Mutations at the interface of a minibinder with HypA

The target is an archaeal HypA, a maturation factor that helps deliver nickel to hydrogenases. The site combines its N-terminal helix, a nearby helical segment and a long loop with adjoining strands toward the C terminus.

Target sequence: MHEVSVMADLIEAIKKELERYDVVSVKEVYLIVGKLTNLGSEQLEFAFEIMSKDSILDGSKLTIKEEEIEVRCSQCGYEGPVNNMDIGEESHFSVPILSCPKCGSAVIITAGKSCRVSSIDIEEAD

Starting sequence of the 84-residue minibinder: QLKNPPPTLYAEKDPNGVLLIFQFGGITAAGFAEDVSDEELKEVIEEMIKKLEKIDSEEAKEFIEFLKEILEEGPEYIKYLIFQ

Predicted starting complex, target first:
Amino acid sequence: MHEVSVMADLIEAIKKELERYDVVSVKEVYLIVGKLTNLGSEQLEFAFEIMSKDSILDGSKLTIKEEEIEVRCSQCGYEGPVNNMDIGEESHFSVPILSCPKCGSAVIITAGKSCRVSSIDIEEAD
Amino acid sequence: QLKNPPPTLYAEKDPNGVLLIFQFGGITAAGFAEDVSDEELKEVIEEMIKKLEKIDSEEAKEFIEFLKEILEEGPEYIKYLIFQ
């Protein structure tokens, strides 16, 4: 399952970053997931729960925020979200069909492509 | 006879997979592939065709024709077009 591989990489990066601090416990991990990644939030949450067990992350909460698709049009200068050409289904397997909402030209995708940890809420030792 | 230039096909590598971006006229189709296996690439293109079939426009019809030709050429050709 792709979400398992993605979560393994994220957890490894989190653990490495936490080495910079004298961590007592991790309270919460905040994750940003772009809509274009087709990563399922429920699958990511499940992977996090399983993989965080018996580690510094055990018992911590994962909070996922979904990042919307944003575009730029070189023809008319539009920058911002898209009017989805109705692929606004709730399915996680999605192939969006995009065009500039202002002029209909081809667009450059500027947001909604990544999966990253945005912040970690920890309790540090004094 | 073609009314628009051929589709622009390329991929953007990302730590979580590969984003395939196909453009034709004013239409941009974007699909995320977990890897660049023959099966995954074909699946993404086939899904693009399904989505485009819901669009009632001549651009979409021409785009579909090109995607179908690309599928007939096979996975080696798909990879060549995407990663040139």
């Amino acid at each position: 399952m792709h979400e398992v591989s993605v979560m393994a990489d994220l957890i490894e990066a989190i653990k490495k970053e936490l080495e910079r601090y004298d961590v007592v416990s991790v309270k919460e991990v905040y994750l940003i997931v772009g809509k274009l990644t087709n990563l399922g939030s429920e699958q990511l949450e499940f992977a996090f729960e399983i993989m965080s067990k018996d580690s510094i992350l055990d018992g911590s909460k994962l909070t996922i925020k979904e990042e919307e698709i944003e575009v730029r049009c070189s023809q008319c200068g539009y920058e911002g979200p898209v009017n989805n050409m109705d692929i606004g289904e709730e399915s996680h397997f999605s192939v969006p069909i995009l065009s500039c909402p202002k002029c209909g030209s081809a667009v450059i995708i500027t947001a909604g492509k990544s999966c990253r940890v945005s912040s970690i809420d920890i309790e540090e030792a004094d | 006879q073609l009314k628009n230039p051929p589709p622009t096909l390329y991929a953007e590598k990302d730590p979580n997979g590969v984003l395939l971006i196909f453009q034709f006229g004013g239409i941009t189709a974007a699909g995320f592939a977990e890897d660049v296996s023959d099966e995954e690439l074909k699946e993404v293109i086939e899904e693009m065709i399904k989505k485009l079939e819901k669009i009632d426009s001549e651009e979409a019809k021409e785009f579909i024709e090109f995607l179908k030709e690309i599928l007939e050429e096979g996975p080696e050709y798909i990879k060549y077009l995407i990663f040139q």

All structures are computed, and each statement about binding is a prediction drawn from the modeled interface rather than a measurement.

In the starting design, the binder's third strand runs along the target loop, with T28 and A30 forming backbone hydrogen bonds to target L98 and P96. The binder's first helix covers target F93, V95 and I97. Each new design is made from the working design, meaning the best one so far.

Design 1 changes G to A at position 31, which is predicted to strengthen binding. Glycine at this third-strand position only grazes target V95, whereas alanine packs against it. The added methyl group probably fills a small hydrophobic gap, and it may also steady the strand. The mutation is carried forward.

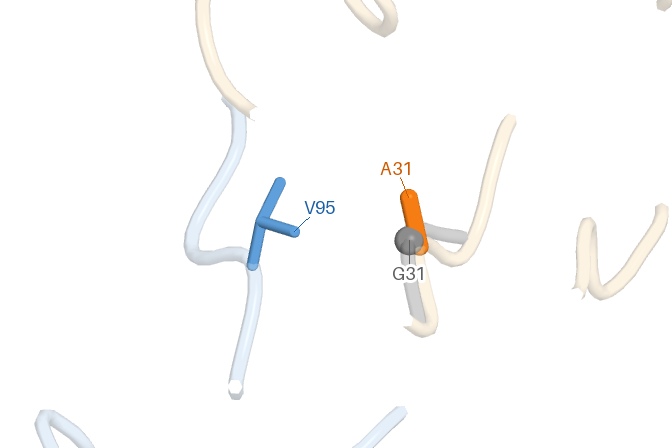
G to A at binder position 31 beside target V95, with the old side chain gray, the new one orange and target residues blue. Dashes in these pictures mark polar contacts in a single prediction; the text follows the consensus of the predictions, so the two can differ.

Design 2 combines D to E at position 14 with A to V at position 33, and predicted affinity increases. On the first strand, binder D14 hardly reaches target K113, but the longer glutamate lies against it and forms a salt bridge. Binder V33, on the third strand, gains only a glancing contact with target F93. Elsewhere, binder K51 gains a hydrogen bond to the target V95 backbone, and binder I55 leaves target I97. The salt bridge is a plausible cause, though the mutations are not separated. Both enter the working design.

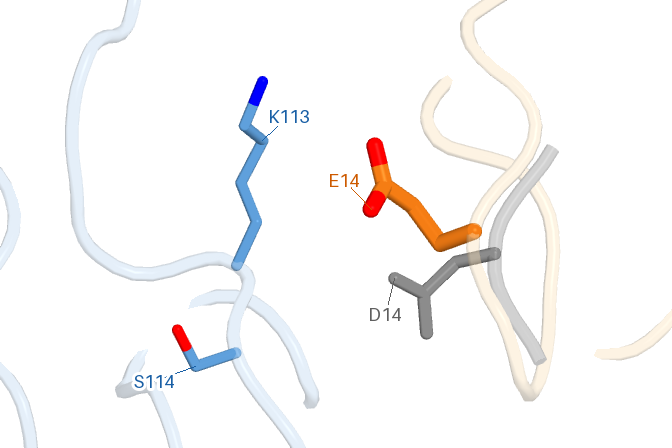
D to E at binder position 14, with target K113 and S114.

Design 3 changes T to A at position 28 and F to Y at position 32. Predicted affinity decreases sharply, and the pair is dropped. Alanine keeps the backbone bond to target L98 but loses threonine's packing on that residue and its hydrogen bond to the target V107 backbone. Binder Q23 also loses its bond to V107. Binder Y32 rests on target L36 and T37 as phenylalanine does, so the contacts cast suspicion on position 28.

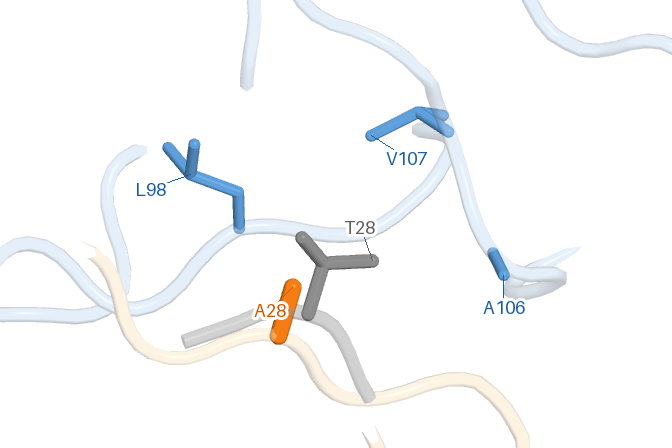
T to A at binder position 28, with target L98, A106 and V107.

Design 4, with G to Y at position 26 and T to F at position 28, is predicted to weaken binding greatly and is set aside. It cannot be placed reliably on the target, so its contacts are unknown. In the working design, binder G26 lies in a loop close to target L98, S99 and G104 to A106, and binder T28 bonds to the target backbone. Aromatic rings may crowd this region.

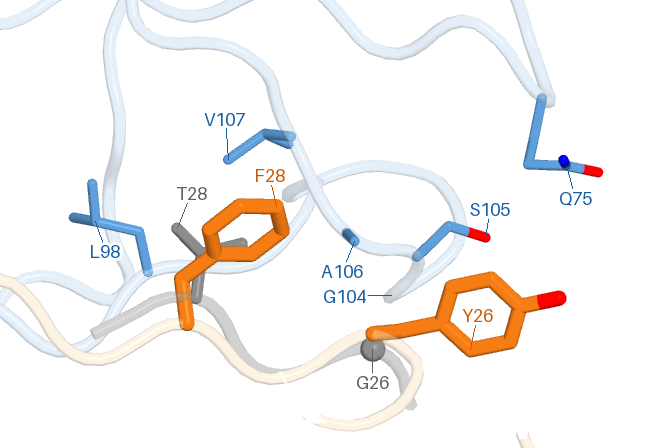
G to Y at binder position 26 and T to F at position 28, overlaid on the working design's pose near target L98 and G104 to V107.

Design 5 changes A to L at position 31, bringing a large decrease in predicted affinity. Alanine here lightly touches target S94 and V95, while leucine packs on target F93 and V95. However, binder T28 and K51 lose their hydrogen bonds to target V107 and V95, and binder L52 loses contact with target I97. The space seems to fit a methyl group, with a bulkier side chain displacing the neighboring interface. Alanine stays.

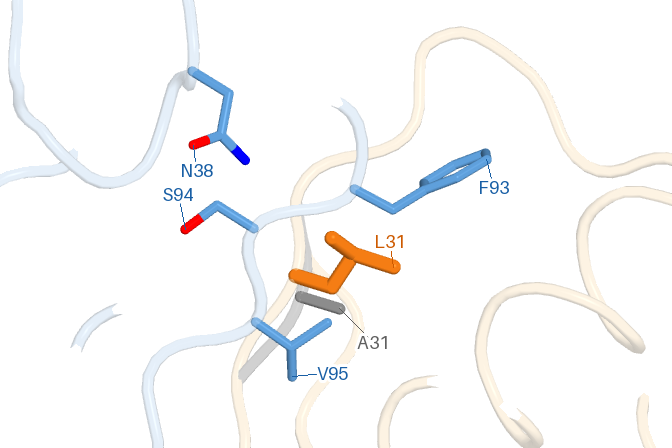
A to L at binder position 31, with target N38, F93, S94 and V95.

Design 6 pairs T to Q at position 28 with E to K at position 43 and is predicted to weaken binding substantially. Glutamine preserves the hydrogen bonds to target L98 and V107, but its packing moves from target L98 to A106. Binder position 43, in the first helix, contacts target F93 either way. Binder E47 gains packing on F93, while binder Q23, E34 and L52 lose interactions. Hydrogen bonding alone may not replace threonine's compact shape, although the charge reversal could also contribute. Neither mutation is kept.

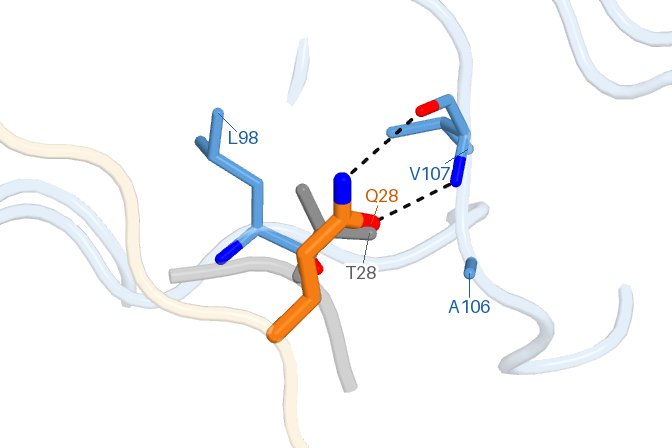
T to Q at binder position 28, with target L98, A106 and V107.

Design 7 changes E to D at position 34 and L to V at position 52, leaving predicted affinity about the same. The shorter acid in the binder loop still packs and hydrogen bonds with target H2. Valine in the first helix retains little of leucine's contact with target I97, a loss apparently tolerated in this pairing. The working design is unchanged.

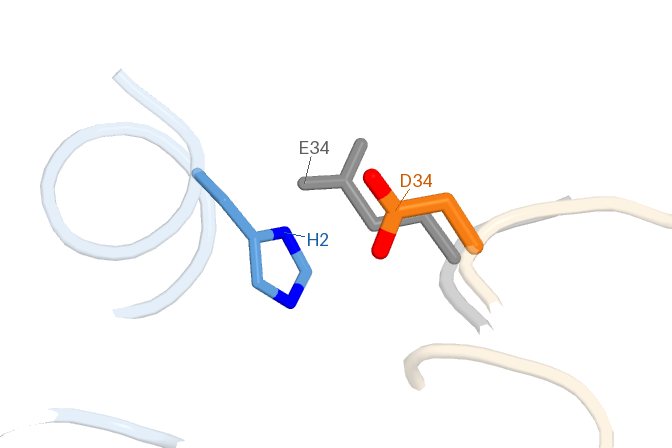
E to D at binder position 34, with target H2.

Design 8 introduces E to L at position 40 and E to P at position 43. Predicted binding hardly changes, and neither is retained. Both first-helix positions lie against target F93 before and after, and binder I55 regains contact with target I97. The ring of F93 seems to accept quite different neighbors.

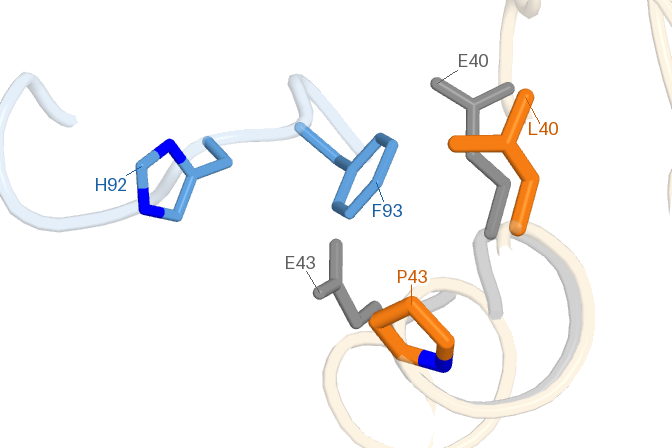
E to L at binder position 40 and E to P at position 43, with target H92 and F93.

In design 9, G to L at position 26 is predicted to weaken binding severely. Leucine packs on target G104 and S105, which glycine only brushes, so the contacts alone do not explain the decline. The binder loop may need a backbone conformation that favors glycine, or it may lack room for a large side chain. Glycine is retained.

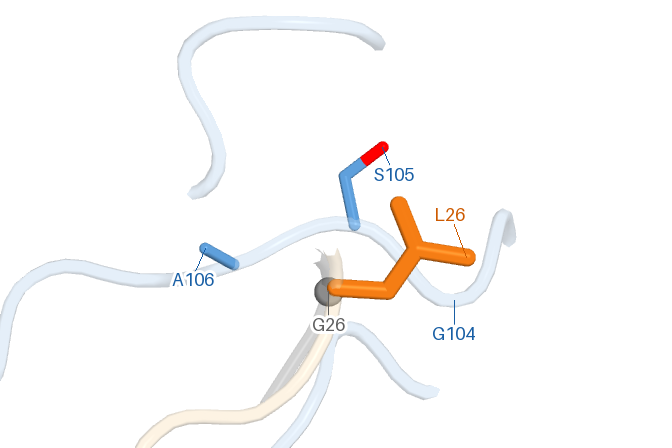
G to L at binder position 26, with target G104, S105 and A106.

Design 10 changes N to Q at position 16, with little effect on predicted affinity. This loop residue keeps its contact with target C115 and adds a hydrogen bond to the target K113 backbone, but binder E14 loses its salt bridge to K113. The gain and loss may cancel, and the mutation is not adopted.

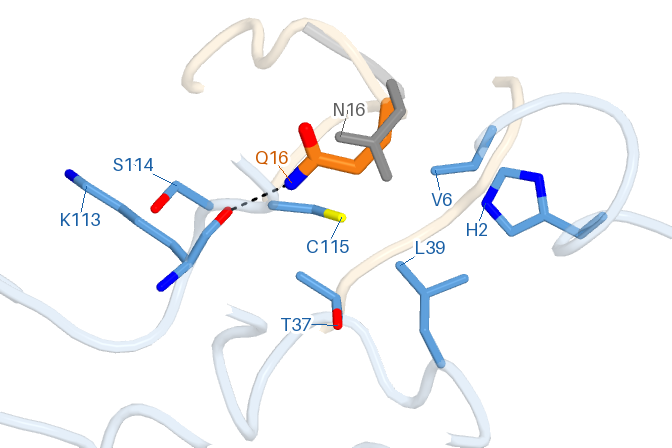
N to Q at binder position 16, with target residues including H2, V6, K113 and C115.

Design 11 changes K to N at position 54, and predicted affinity holds steady. Although this first-helix lysine pairs with target E89 in the starting model, it has no stable target contact in the working design. Asparagine has none either, which probably explains the indifference. Lysine stays.

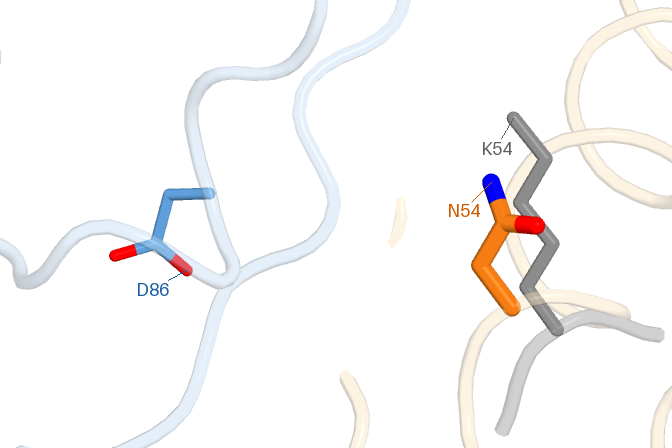
K to N at binder position 54, with target D86.

Design 12 combines A to S at position 30 with K to E at position 51. Predicted affinity decreases steeply, and both are discarded. The model finds no dependable arrangement for this complex. In the working design, binder A30 pairs with the target P96 backbone, while binder K51 lies on target I97 and hydrogen bonds to the target V95 backbone. Glutamate cannot replace lysine as a hydrogen bond donor, and acidic residues in the target loop may repel it, but serine could share the responsibility.

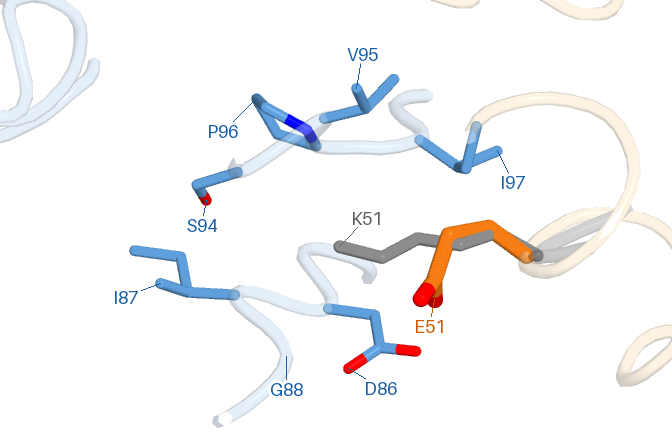
K to E at binder position 51, overlaid on the working design's pose near target D86 to G88 and S94 to I97.

Design 13, E to Y at position 40, is predicted to bind about as well as the working design and is not kept. Tyrosine rests on target F93, as glutamate does. Binder E14 loses its salt bridge to target K113 and binder E34 its hydrogen bond to target H2, so any benefit from pairing the aromatic rings may be offset.

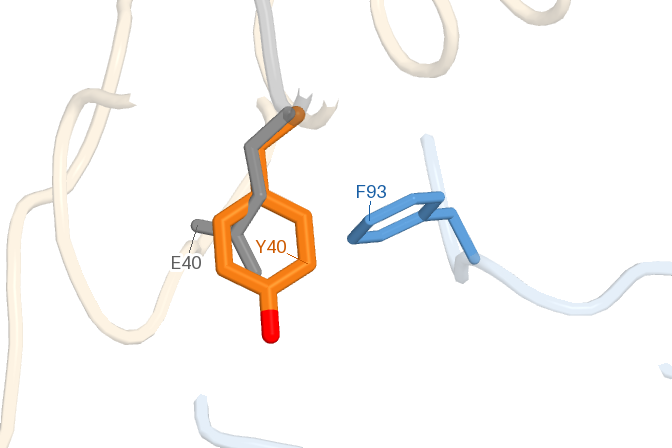
E to Y at binder position 40, with target F93.

Design 14 changes N to F at position 16 and is predicted to strengthen binding. Where asparagine packs only on target C115, phenylalanine also reaches V6, D9 and L10 on the target's N-terminal helix, and its backbone hydrogen bonds to target H2. Covering this largely nonpolar patch appears to outweigh the loss of the bond between binder E34 and H2, and it offers packing that glutamine does not. This becomes the working design.

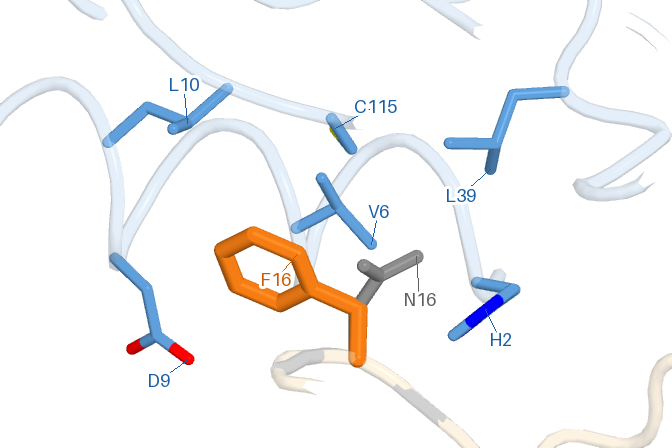
N to F at binder position 16, with target H2, V6, D9, L10, L39 and C115.

Design 15 carries E to Y at position 12 and G to W at position 26. A large decrease in predicted affinity rules it out. Tyrosine on the first strand gives up glutamate's salt bridge to target K113. Tryptophan packs on target S99 and S105, and binder I21 gains contact with target I109, but binder E14, T28 and L52 lose interactions with target K113, V107 and I97, respectively. This fits a cost of bulk at position 26, although the missing salt bridge may add to it.

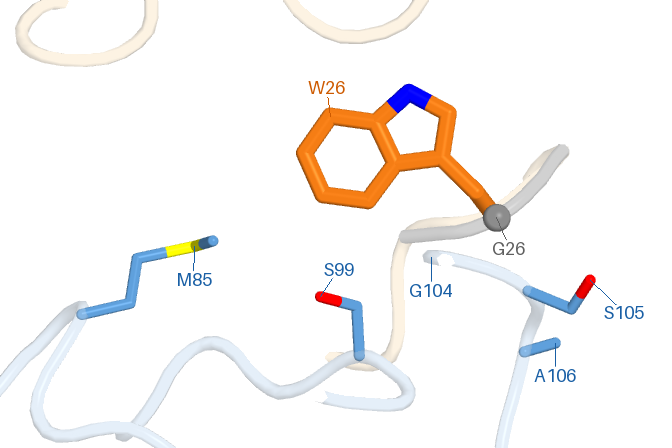
G to W at binder position 26, with target M85, S99 and G104 to A106.

Design 16 changes F to Y at position 32 alone, and predicted affinity is essentially unchanged. Either ring covers target L36 and T37, so the hydroxyl appears to matter little. This suggests that the decline in design 3 comes mainly from losing binder T28. Phenylalanine remains.

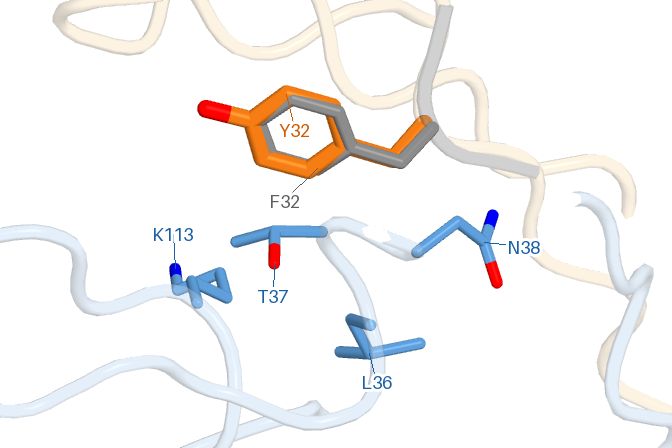
F to Y at binder position 32, with target L36, T37, N38 and K113.

In design 17, I to M at position 21 leaves predicted binding much as it is. Methionine on the second strand packs against target I109, which isoleucine only skims, and binder L19 also gains contact there. The cost of ordering a flexible side chain may balance the added packing. The mutation is not carried forward.

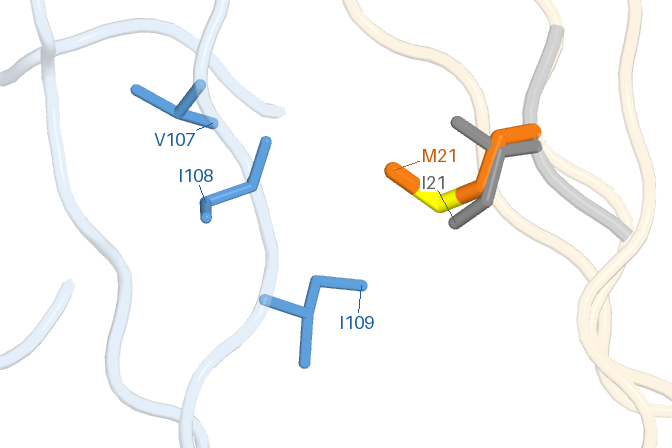
I to M at binder position 21, with target V107, I108 and I109.

The best design overall is design 14, which carries D to E at position 14, N to F at position 16, G to A at position 31 and A to V at position 33. Its interface is modeled with confidence, and its predicted binding is far stronger than that of the start.

Final sequence: QLKNPPPTLYAEKEPFGVLLIFQFGGITAAAFVEDVSDEELKEVIEEMIKKLEKIDSEEAKEFIEFLKEILEEGPEYIKYLIFQ

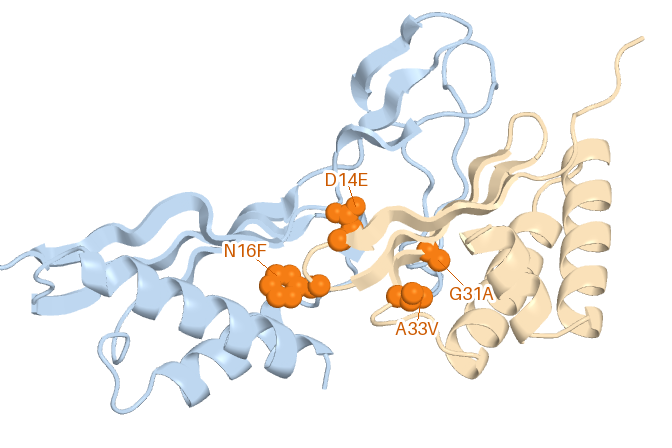
The whole final complex, with the target pale blue, the binder pale orange and side chains that differ from the start as orange spheres.

The predictions favor a binder whose strand pairs with the backbone of target P96 and L98 through positions 30 and 28. Threonine suits position 28, packing on target L98 and joining binder Q23 in bonding to the target V107 backbone. Binder position 31 prefers alanine against target V95, while binder E47, M48, K51 and L52 cover target V95 and I97, with the lysine also donating a hydrogen bond. Beyond that loop, the favored binder has a hydrophobic ring at position 16 against target V6, L10 and C115, phenylalanine or tyrosine at position 32 over target L36 and T37, and glutamates at positions 12 and 14 beside target K113.

The predictions disfavor bulky side chains at binder positions 26 and 31, even when these add contacts. They also argue against replacing binder T28, or A30 and K51 together, though that evidence comes from paired mutations. The substitutions tried at binder positions 21, 34, 40, 52 and 54 make little difference to predicted affinity.